# Substitutions in a minibinder against PhoU

The target is the phosphate-specific transport system accessory protein PhoU from Pseudomonadota: MDSLNLNKHISGQFNAELESIRTQVMTMGGMVEQQLSDAITAMHNQDSDLAKRVIEGDKNVNMMEVAIDEACVRIIAKRQPTASDLRLVMVISKTIAELERIGDVADKICRTALEKFSQQHQPLLVSLESLGRHTIQMLHDVLDAFARMDIDEAVRILS

The starting binder has 65 residues: MKDLKNLSPEEAYEEIYKIVMKKVQKAEKEIEGNDASDEFKEAMKTLIRAAAPLNLPIIMYIINN

Modelled complex:
Amino acid sequence: MDSLNLNKHISGQFNAELESIRTQVMTMGGMVEQQLSDAITAMHNQDSDLAKRVIEGDKNVNMMEVAIDEACVRIIAKRQPTASDLRLVMVISKTIAELERIGDVADKICRTALEKFSQQHQPLLVSLESLGRHTIQMLHDVLDAFARMDIDEAVRILS
Amino acid sequence: MKDLKNLSPEEAYEEIYKIVMKKVQKAEKEIEGNDASDEFKEAMKTLIRAAAPLNLPIIMYIINN
Repeated sequence: MDSLNLNKHISGQFNAELESIRTQVMTMGGMVEQQLSDAITAMHNQDSDLAKRVIEGDKNVNMMEVAIDEACVRIIAKRQPTASDLRLVMVISKTIAELERIGDVADKICRTALEKFSQQHQPLLVSLESLGRHTIQMLHDVLDAFARMDIDEAVRILS
Repeated sequence: MKDLKNLSPEEAYEEIYKIVMKKVQKAEKEIEGNDASDEFKEAMKTLIRAAAPLNLPIIMYIINN
């Protein structure tokens, strides 16, 4: 067995590992988008049951973040990637940290909403709902641009 | 907005940062003007600050790869 064939086999496994963490980030992104959407809906509609479900669902976001982080660490330790492959692992690591923070915000929104619903405090929430939904759309679009490596979409998001 | 594809990586980074921070500042101003409780306003500001960092590293990654 020559070293070229061994390196080719290792490269194939490495590429599969990179595609796996890329897929997992997109799955986590979808979970966070749904959690945030439900949180905004619960806040706007004063929906206590939906708020409780978002709070319970935050565990799944946190578990996903831990799993992807462990996969990133394993890839770095095992493969010692360089250049563009390292940049991919690094951007994924940064992305899952911010997605987890967004999930925590969804949880916080719902916990605050449950407290305020019981106090019969009724502020105008329409502009906050609109801002929240715009933020969800930006999150969706940037993750979609990442998945497609679509430079034109990435530029348009900034507009 | 300048054509980001024609800028050096350093120039592209600075341009994206300016655009993102302008959007963040505008959103925070809208939140401060809202009649909601301080708790909701702080949560929404935290959302904006968490979401904004995704734009910069992801867009820079796409542009450079």

The site on PhoU is mostly helical. Its hydrophobic surface includes L128, L131, M138, F146, I151 and L158, with charged residues such as E98, K108 and K116 alongside. The binder meets it mainly through the second of its two helices.

All structures here are predicted, and every outcome is computed from their interfaces rather than measured. Each step modifies the current lead, initially the starting binder. Substituted residues belong to the binder, and the partners they touch belong to PhoU.

## Step 1: K5A, E39L and M44I

Loop residue K5 touches I151 and pairs with D152. In helix 2, E39 pairs with K116, and M44 rests on L128 and L131. What follows from replacing all three?

Prediction: The variant ranks far worse. A5 has no stable partner, L39 touches T112, and I44 keeps only L128. Losing the salt bridges may be costly, though no substitution is tested alone.

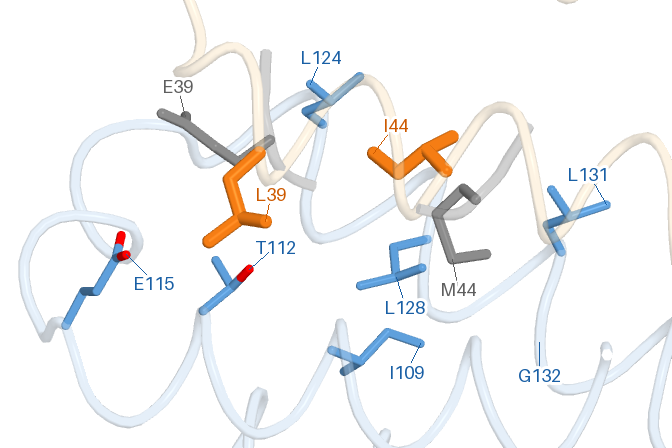
M44I and E39L near target T112, L128 and L131, with old side chains gray, new ones orange and target residues blue. These views use one predicted model apiece and draw its polar contacts as dashes; the text follows the consensus of the predictions, so the two can differ.

## Step 2: K23A and A27G

In helix 1, K23 hydrogen-bonds to the backbone of L158 and S159, while A27 grazes L131. How do smaller residues fare?

Prediction: Predicted binding is greatly reduced. Neither new residue holds a contact, and the binder shifts. The missing hydrogen bonds and glycine's tendency to loosen helices are both plausible causes.

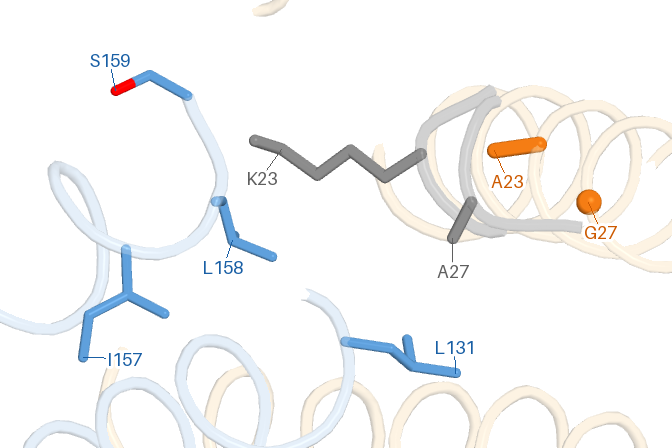
K23A and A27G with target L131, L158 and S159.

## Step 3: F40W and I59K

In helix 2, F40 sits among M43, T112, A113 and K116, and I59 lies against A154 and L158. What do a larger ring and a positive charge do?

Prediction: The pair is predicted to be strongly deleterious. The binder moves, with W40 now reaching I109, L125 and L128, and K59 only brushing L158. Lysine probably suits this hydrophobic patch poorly, although tryptophan's bulk could also displace the helix.

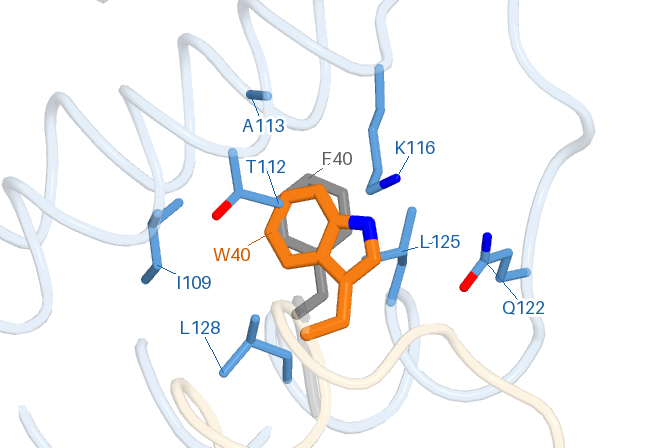
F40W among target I109, T112, A113, K116 and L128.

## Step 4: L4E and R49P

Loop residue L4 touches V155, and R49 in helix 2 skims R101. How does the complex respond?

Prediction: It comes out far behind, and the binder can no longer be placed with confidence. Proline lacks the backbone hydrogen needed in mid-helix and may disrupt helix 2, while L4E puts charge at a hydrophobic contact.

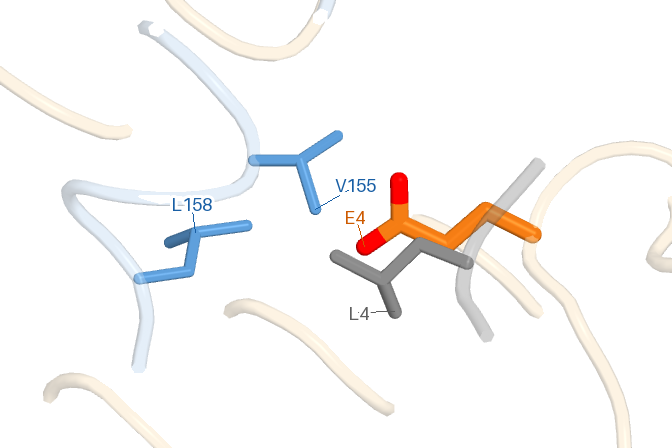
L4E beside target V155 and L158.

## Step 5: E39D, F40T and I62A

E39 pairs with K116, F40 occupies the patch around M43, and I62 meets A145, F146, M149 and I151. What happens when these helix 2 side chains shrink?

Prediction: The design ranks far worse, with no reliable binding position. Removing hydrophobic bulk near both ends of the helix is a likely reason, but the individual effects remain unknown.

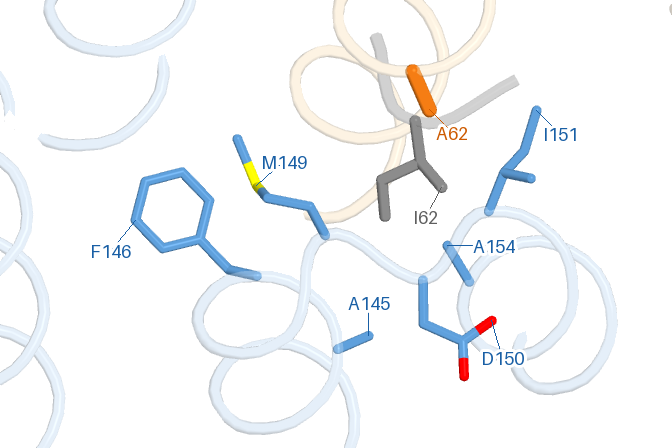
I62A with target A145, F146, M149 and I151.

## Step 6: I63L

I63, near the end of helix 2, rests on I151. Does moving its side-chain branch matter?

Prediction: The substitution is predicted to be beneficial and enters the current lead. L63 still touches I151, so the contacts do not explain the gain. Leucine's greater preference for helices may contribute.

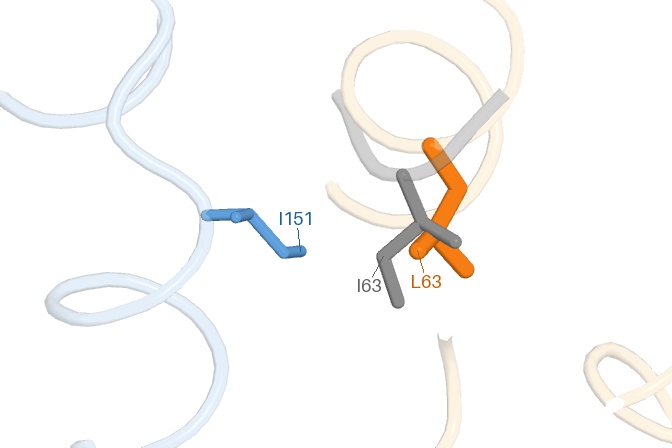
I63L beside target I151.

## Step 7: T46E and P57Y

In helix 2, T46 contacts V105, and P57 lightly touches V91 and K94. What do glutamate and tyrosine change?

Prediction: The variant is predicted to bind more tightly and becomes the current lead. E46 forms a salt bridge with K108, and Y57 lies against K94 and E98. Charge pairing, added packing and removal of a helical proline could each help.

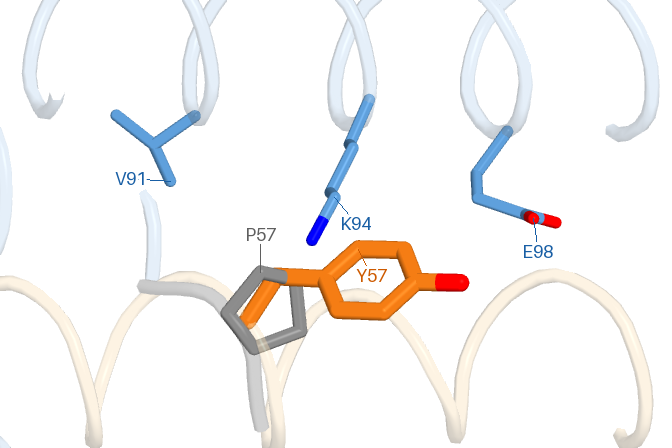
P57Y with target V91, K94 and E98.

## Step 8: A52Y, P53M and N65S

In helix 2, A52 has no stable partner and P53 touches E98. The terminal N65 hydrogen-bonds to R87. How does this combination rank?

Prediction: It ranks better, and all three substitutions are carried forward. Y52 reaches M138 and L158, M53 retains E98, and S65 gives up the hydrogen bond, only grazing L88 and M149. The new aromatic packing and the removal of another proline may outweigh that loss.

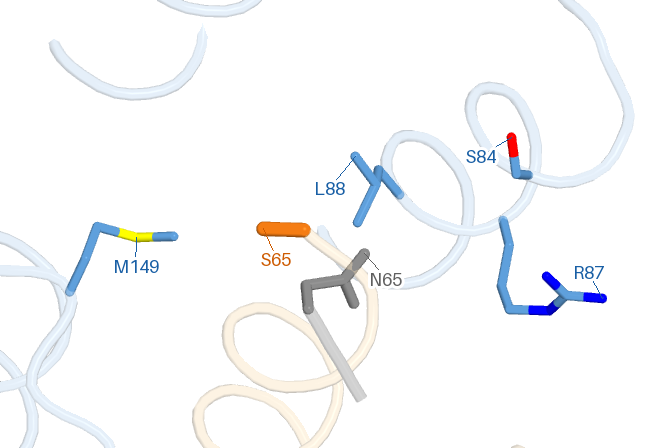
N65S near target R87, L88 and M149.

## Step 9: N34M and L56V

Loop residue N34 hydrogen-bonds to S127 and touches L128, whereas L56 in helix 2 has no lasting contact. What is the effect of replacing them?

Prediction: Predicted binding is essentially unchanged, so the current lead stays. M34 rests on S127 and L128, and V56 remains unengaged. Packing may compensate for the lost hydrogen bond.

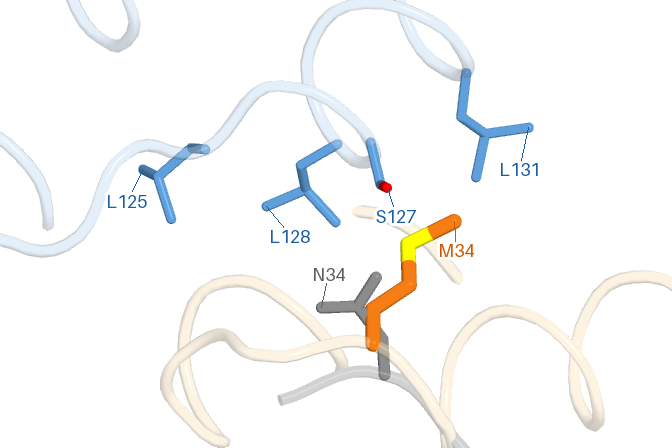
N34M beside target S127 and L128.

## Step 10: A51L

A51, midway along helix 2, touches M138. What does a larger hydrophobic side chain do here?

Prediction: It is predicted to be neutral and is not kept. L51 adds T135 and L139, but binder I48 loses target L131. There appears to be room for leucine, with gains perhaps offset elsewhere.

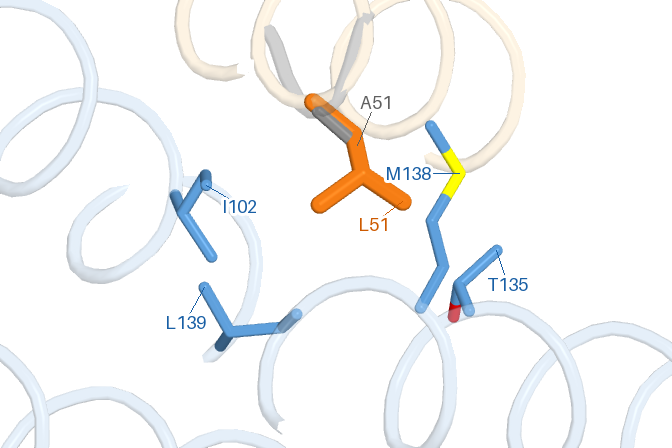
A51L with target T135, M138 and L139.

## Step 11: K23N

In the current lead, K23 only brushes L158 and S159. How does asparagine compare?

Prediction: It ranks about the same, and lysine stays. N23 hydrogen-bonds to the backbone of L158, while binder V20 loses its contact with that residue, possibly an even trade.

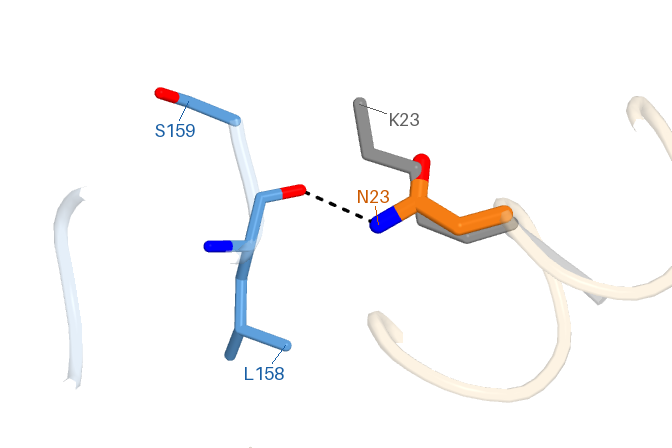
K23N near target L158 and S159.

## Step 12: I59M

I59 now nestles among I151, A154, V155 and L158. What happens with a flexible, unbranched side chain?

Prediction: The variant comes out level and is set aside. M59 keeps the same partners, suggesting that this patch accepts more than one hydrophobic shape.

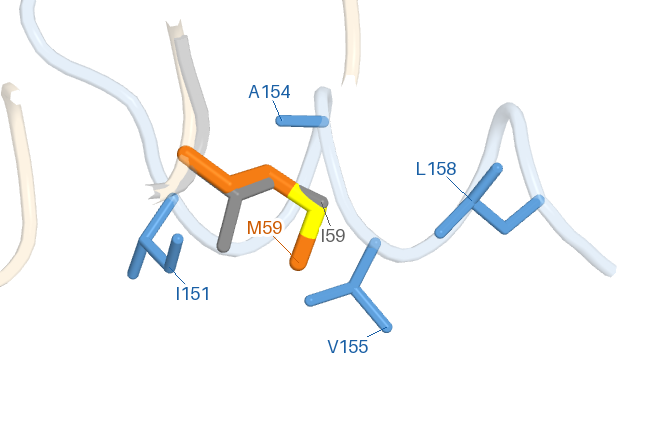
I59M among target I151, A154, V155 and L158.

## Step 13: K5R and I58V

K5 no longer has a stable partner, and I58 in helix 2 contacts V142 and F146. Do these conservative substitutions matter?

Prediction: Together they are predicted to be neutral, and neither is retained. R5 grazes I151, while V58 still reaches V142 and F146, which may explain why the shorter side chain is tolerated.

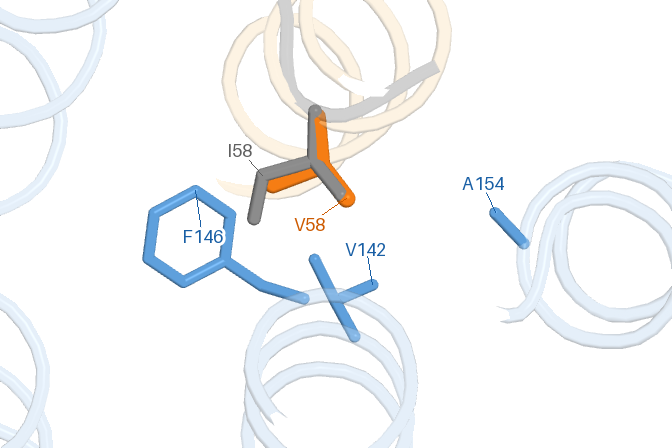
I58V beside target V142 and F146.

## Step 14: S37D, A51L and N55L

Loop residue S37 skims K116. In helix 2, A51 touches M138, and N55 meets M138, V142 and I157. What do an acid and two leucines bring?

Prediction: Predicted binding is about the same, leaving the current lead in place. D37 forms a salt bridge with K116, L51 adds T135 and L139, and L55 trades M138 for A154 and L158. Lost packing at binder V20, I48 and I59 may cancel these gains.

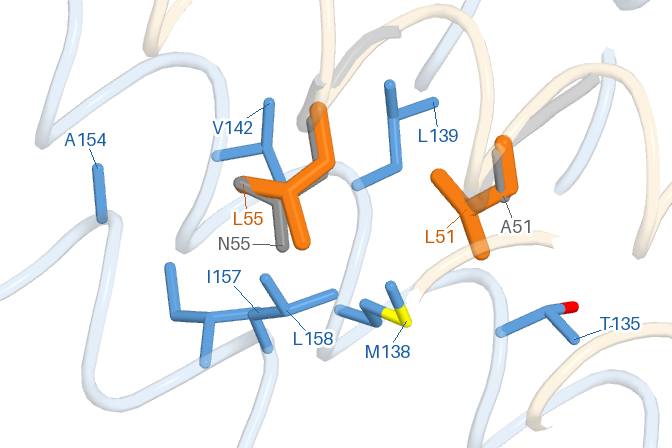
N55L and A51L with target T135, M138, V142 and L158.

## Step 15: V20P, E39D and Y52L

V20 in helix 1 contacts L158, E39 now rests on T112, and Y52 spans M138 and L158. How do their replacements fare?

Prediction: The variant is predicted to bind much more weakly and is dropped. P20 still touches L158 but may distort helix 1. D39 sits near the like-charged E115, and L52 makes only faint contact with L158. Any of these could contribute.

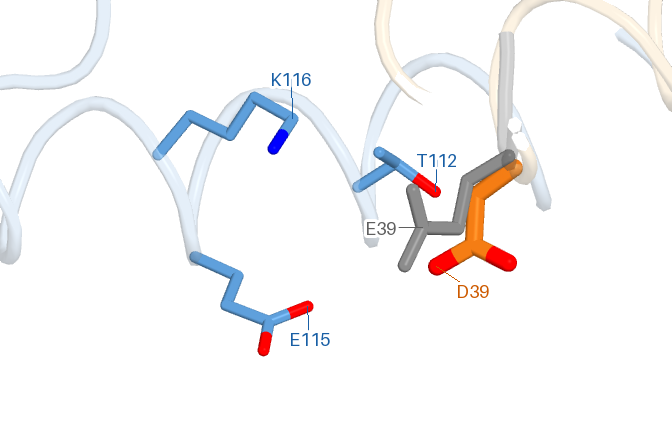
E39D near target T112, E115 and K116.

## Step 16: M1F, M44F and I48H

The terminal M1 touches V155. In helix 2, M44 lies on L128 and L131, and I48 on L131 and T135. What follows from placing rings at these positions?

Prediction: The design ranks level with the current lead, which stays. F1 keeps V155, F44 extends to I40, M43 and I109, and H48 hydrogen-bonds to T135. The cost of partly burying a polar histidine might offset the extra packing.

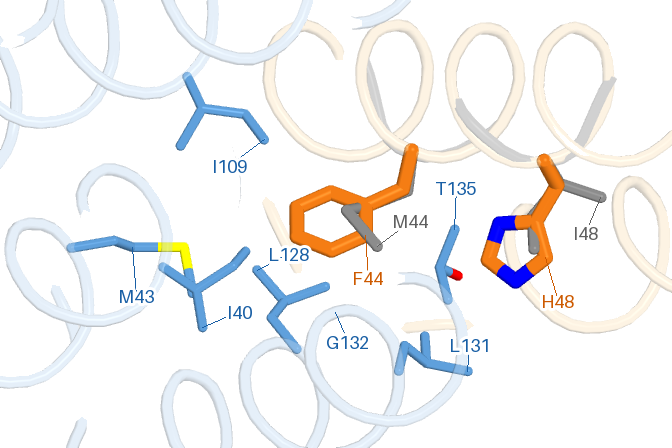
M44F and I48H with target I40, M43, L131 and T135.

## Step 17: Y61A and L63V

Late in helix 2, Y61 contacts R22, L88, V91, I92, F146 and M149, while L63 touches I151. What does trimming both do?

Prediction: The pair is predicted to be neutral and is not adopted. A61 retains only F146, and V63 just reaches I151. Binder M60 and I62 pick up target V91 and F146, respectively, but the contacts do not readily explain why so much packing can be spared.

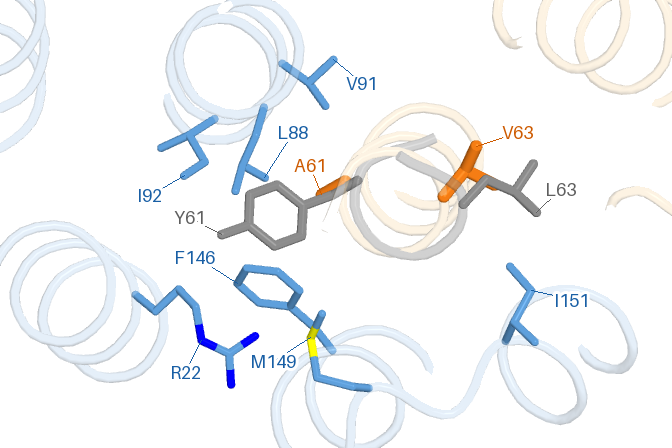
Y61A and L63V with target L88, V91, F146, M149 and I151.

## The resulting design

The best design is the one from step 8, carrying T46E, A52Y, P53M, P57Y, I63L and N65S. It ranks far better than the start and has a confidently predicted interface.

Its sequence is: MKDLKNLSPEEAYEEIYKIVMKKVQKAEKEIEGNDASDEFKEAMKELIRAAYMLNLYIIMYILNS

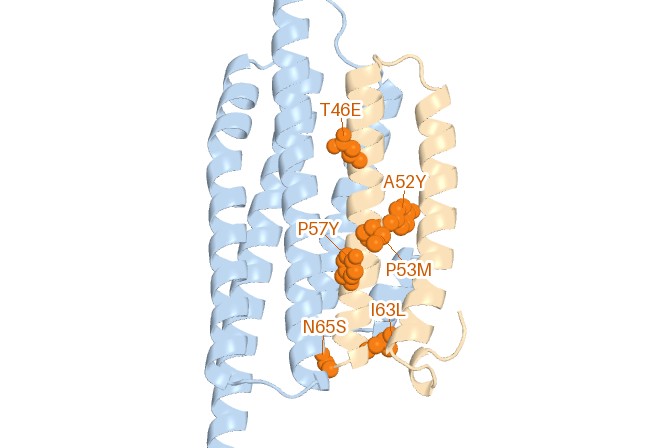
The final complex, with PhoU pale blue, the binder pale orange and side chains that differ from the start as orange spheres.

## What PhoU wants from a binder

The predictions favor a long helix with a hydrophobic face. Binder F40 sits by target M43 and A113, L47 by L36 and I102, L54 and I58 by V142, and I59 and I62 around I151. Methionine serves as well as isoleucine at binder position 59, and leucine is preferred to isoleucine at 63, the only gain traced to a single substitution.

Beside that face, the favored combinations include an acid at binder position 46 for target K108, tyrosine at 52 for M138 and L158, and methionine and tyrosine in place of the prolines at 53 and 57. Added bulk at 44 or 51 brings no predicted gain in the variants tried, and binder Y61 appears dispensable despite its broad contacts.

The features to avoid are inferred from grouped substitutions. The predictions disfavor designs that put proline or glycine within the helices, place charge at hydrophobic binder positions 4 or 59, or shrink F40 and I62 together. Every variant replacing binder E39 also falls far behind, so glutamate is the safer choice there, though its own role is never isolated.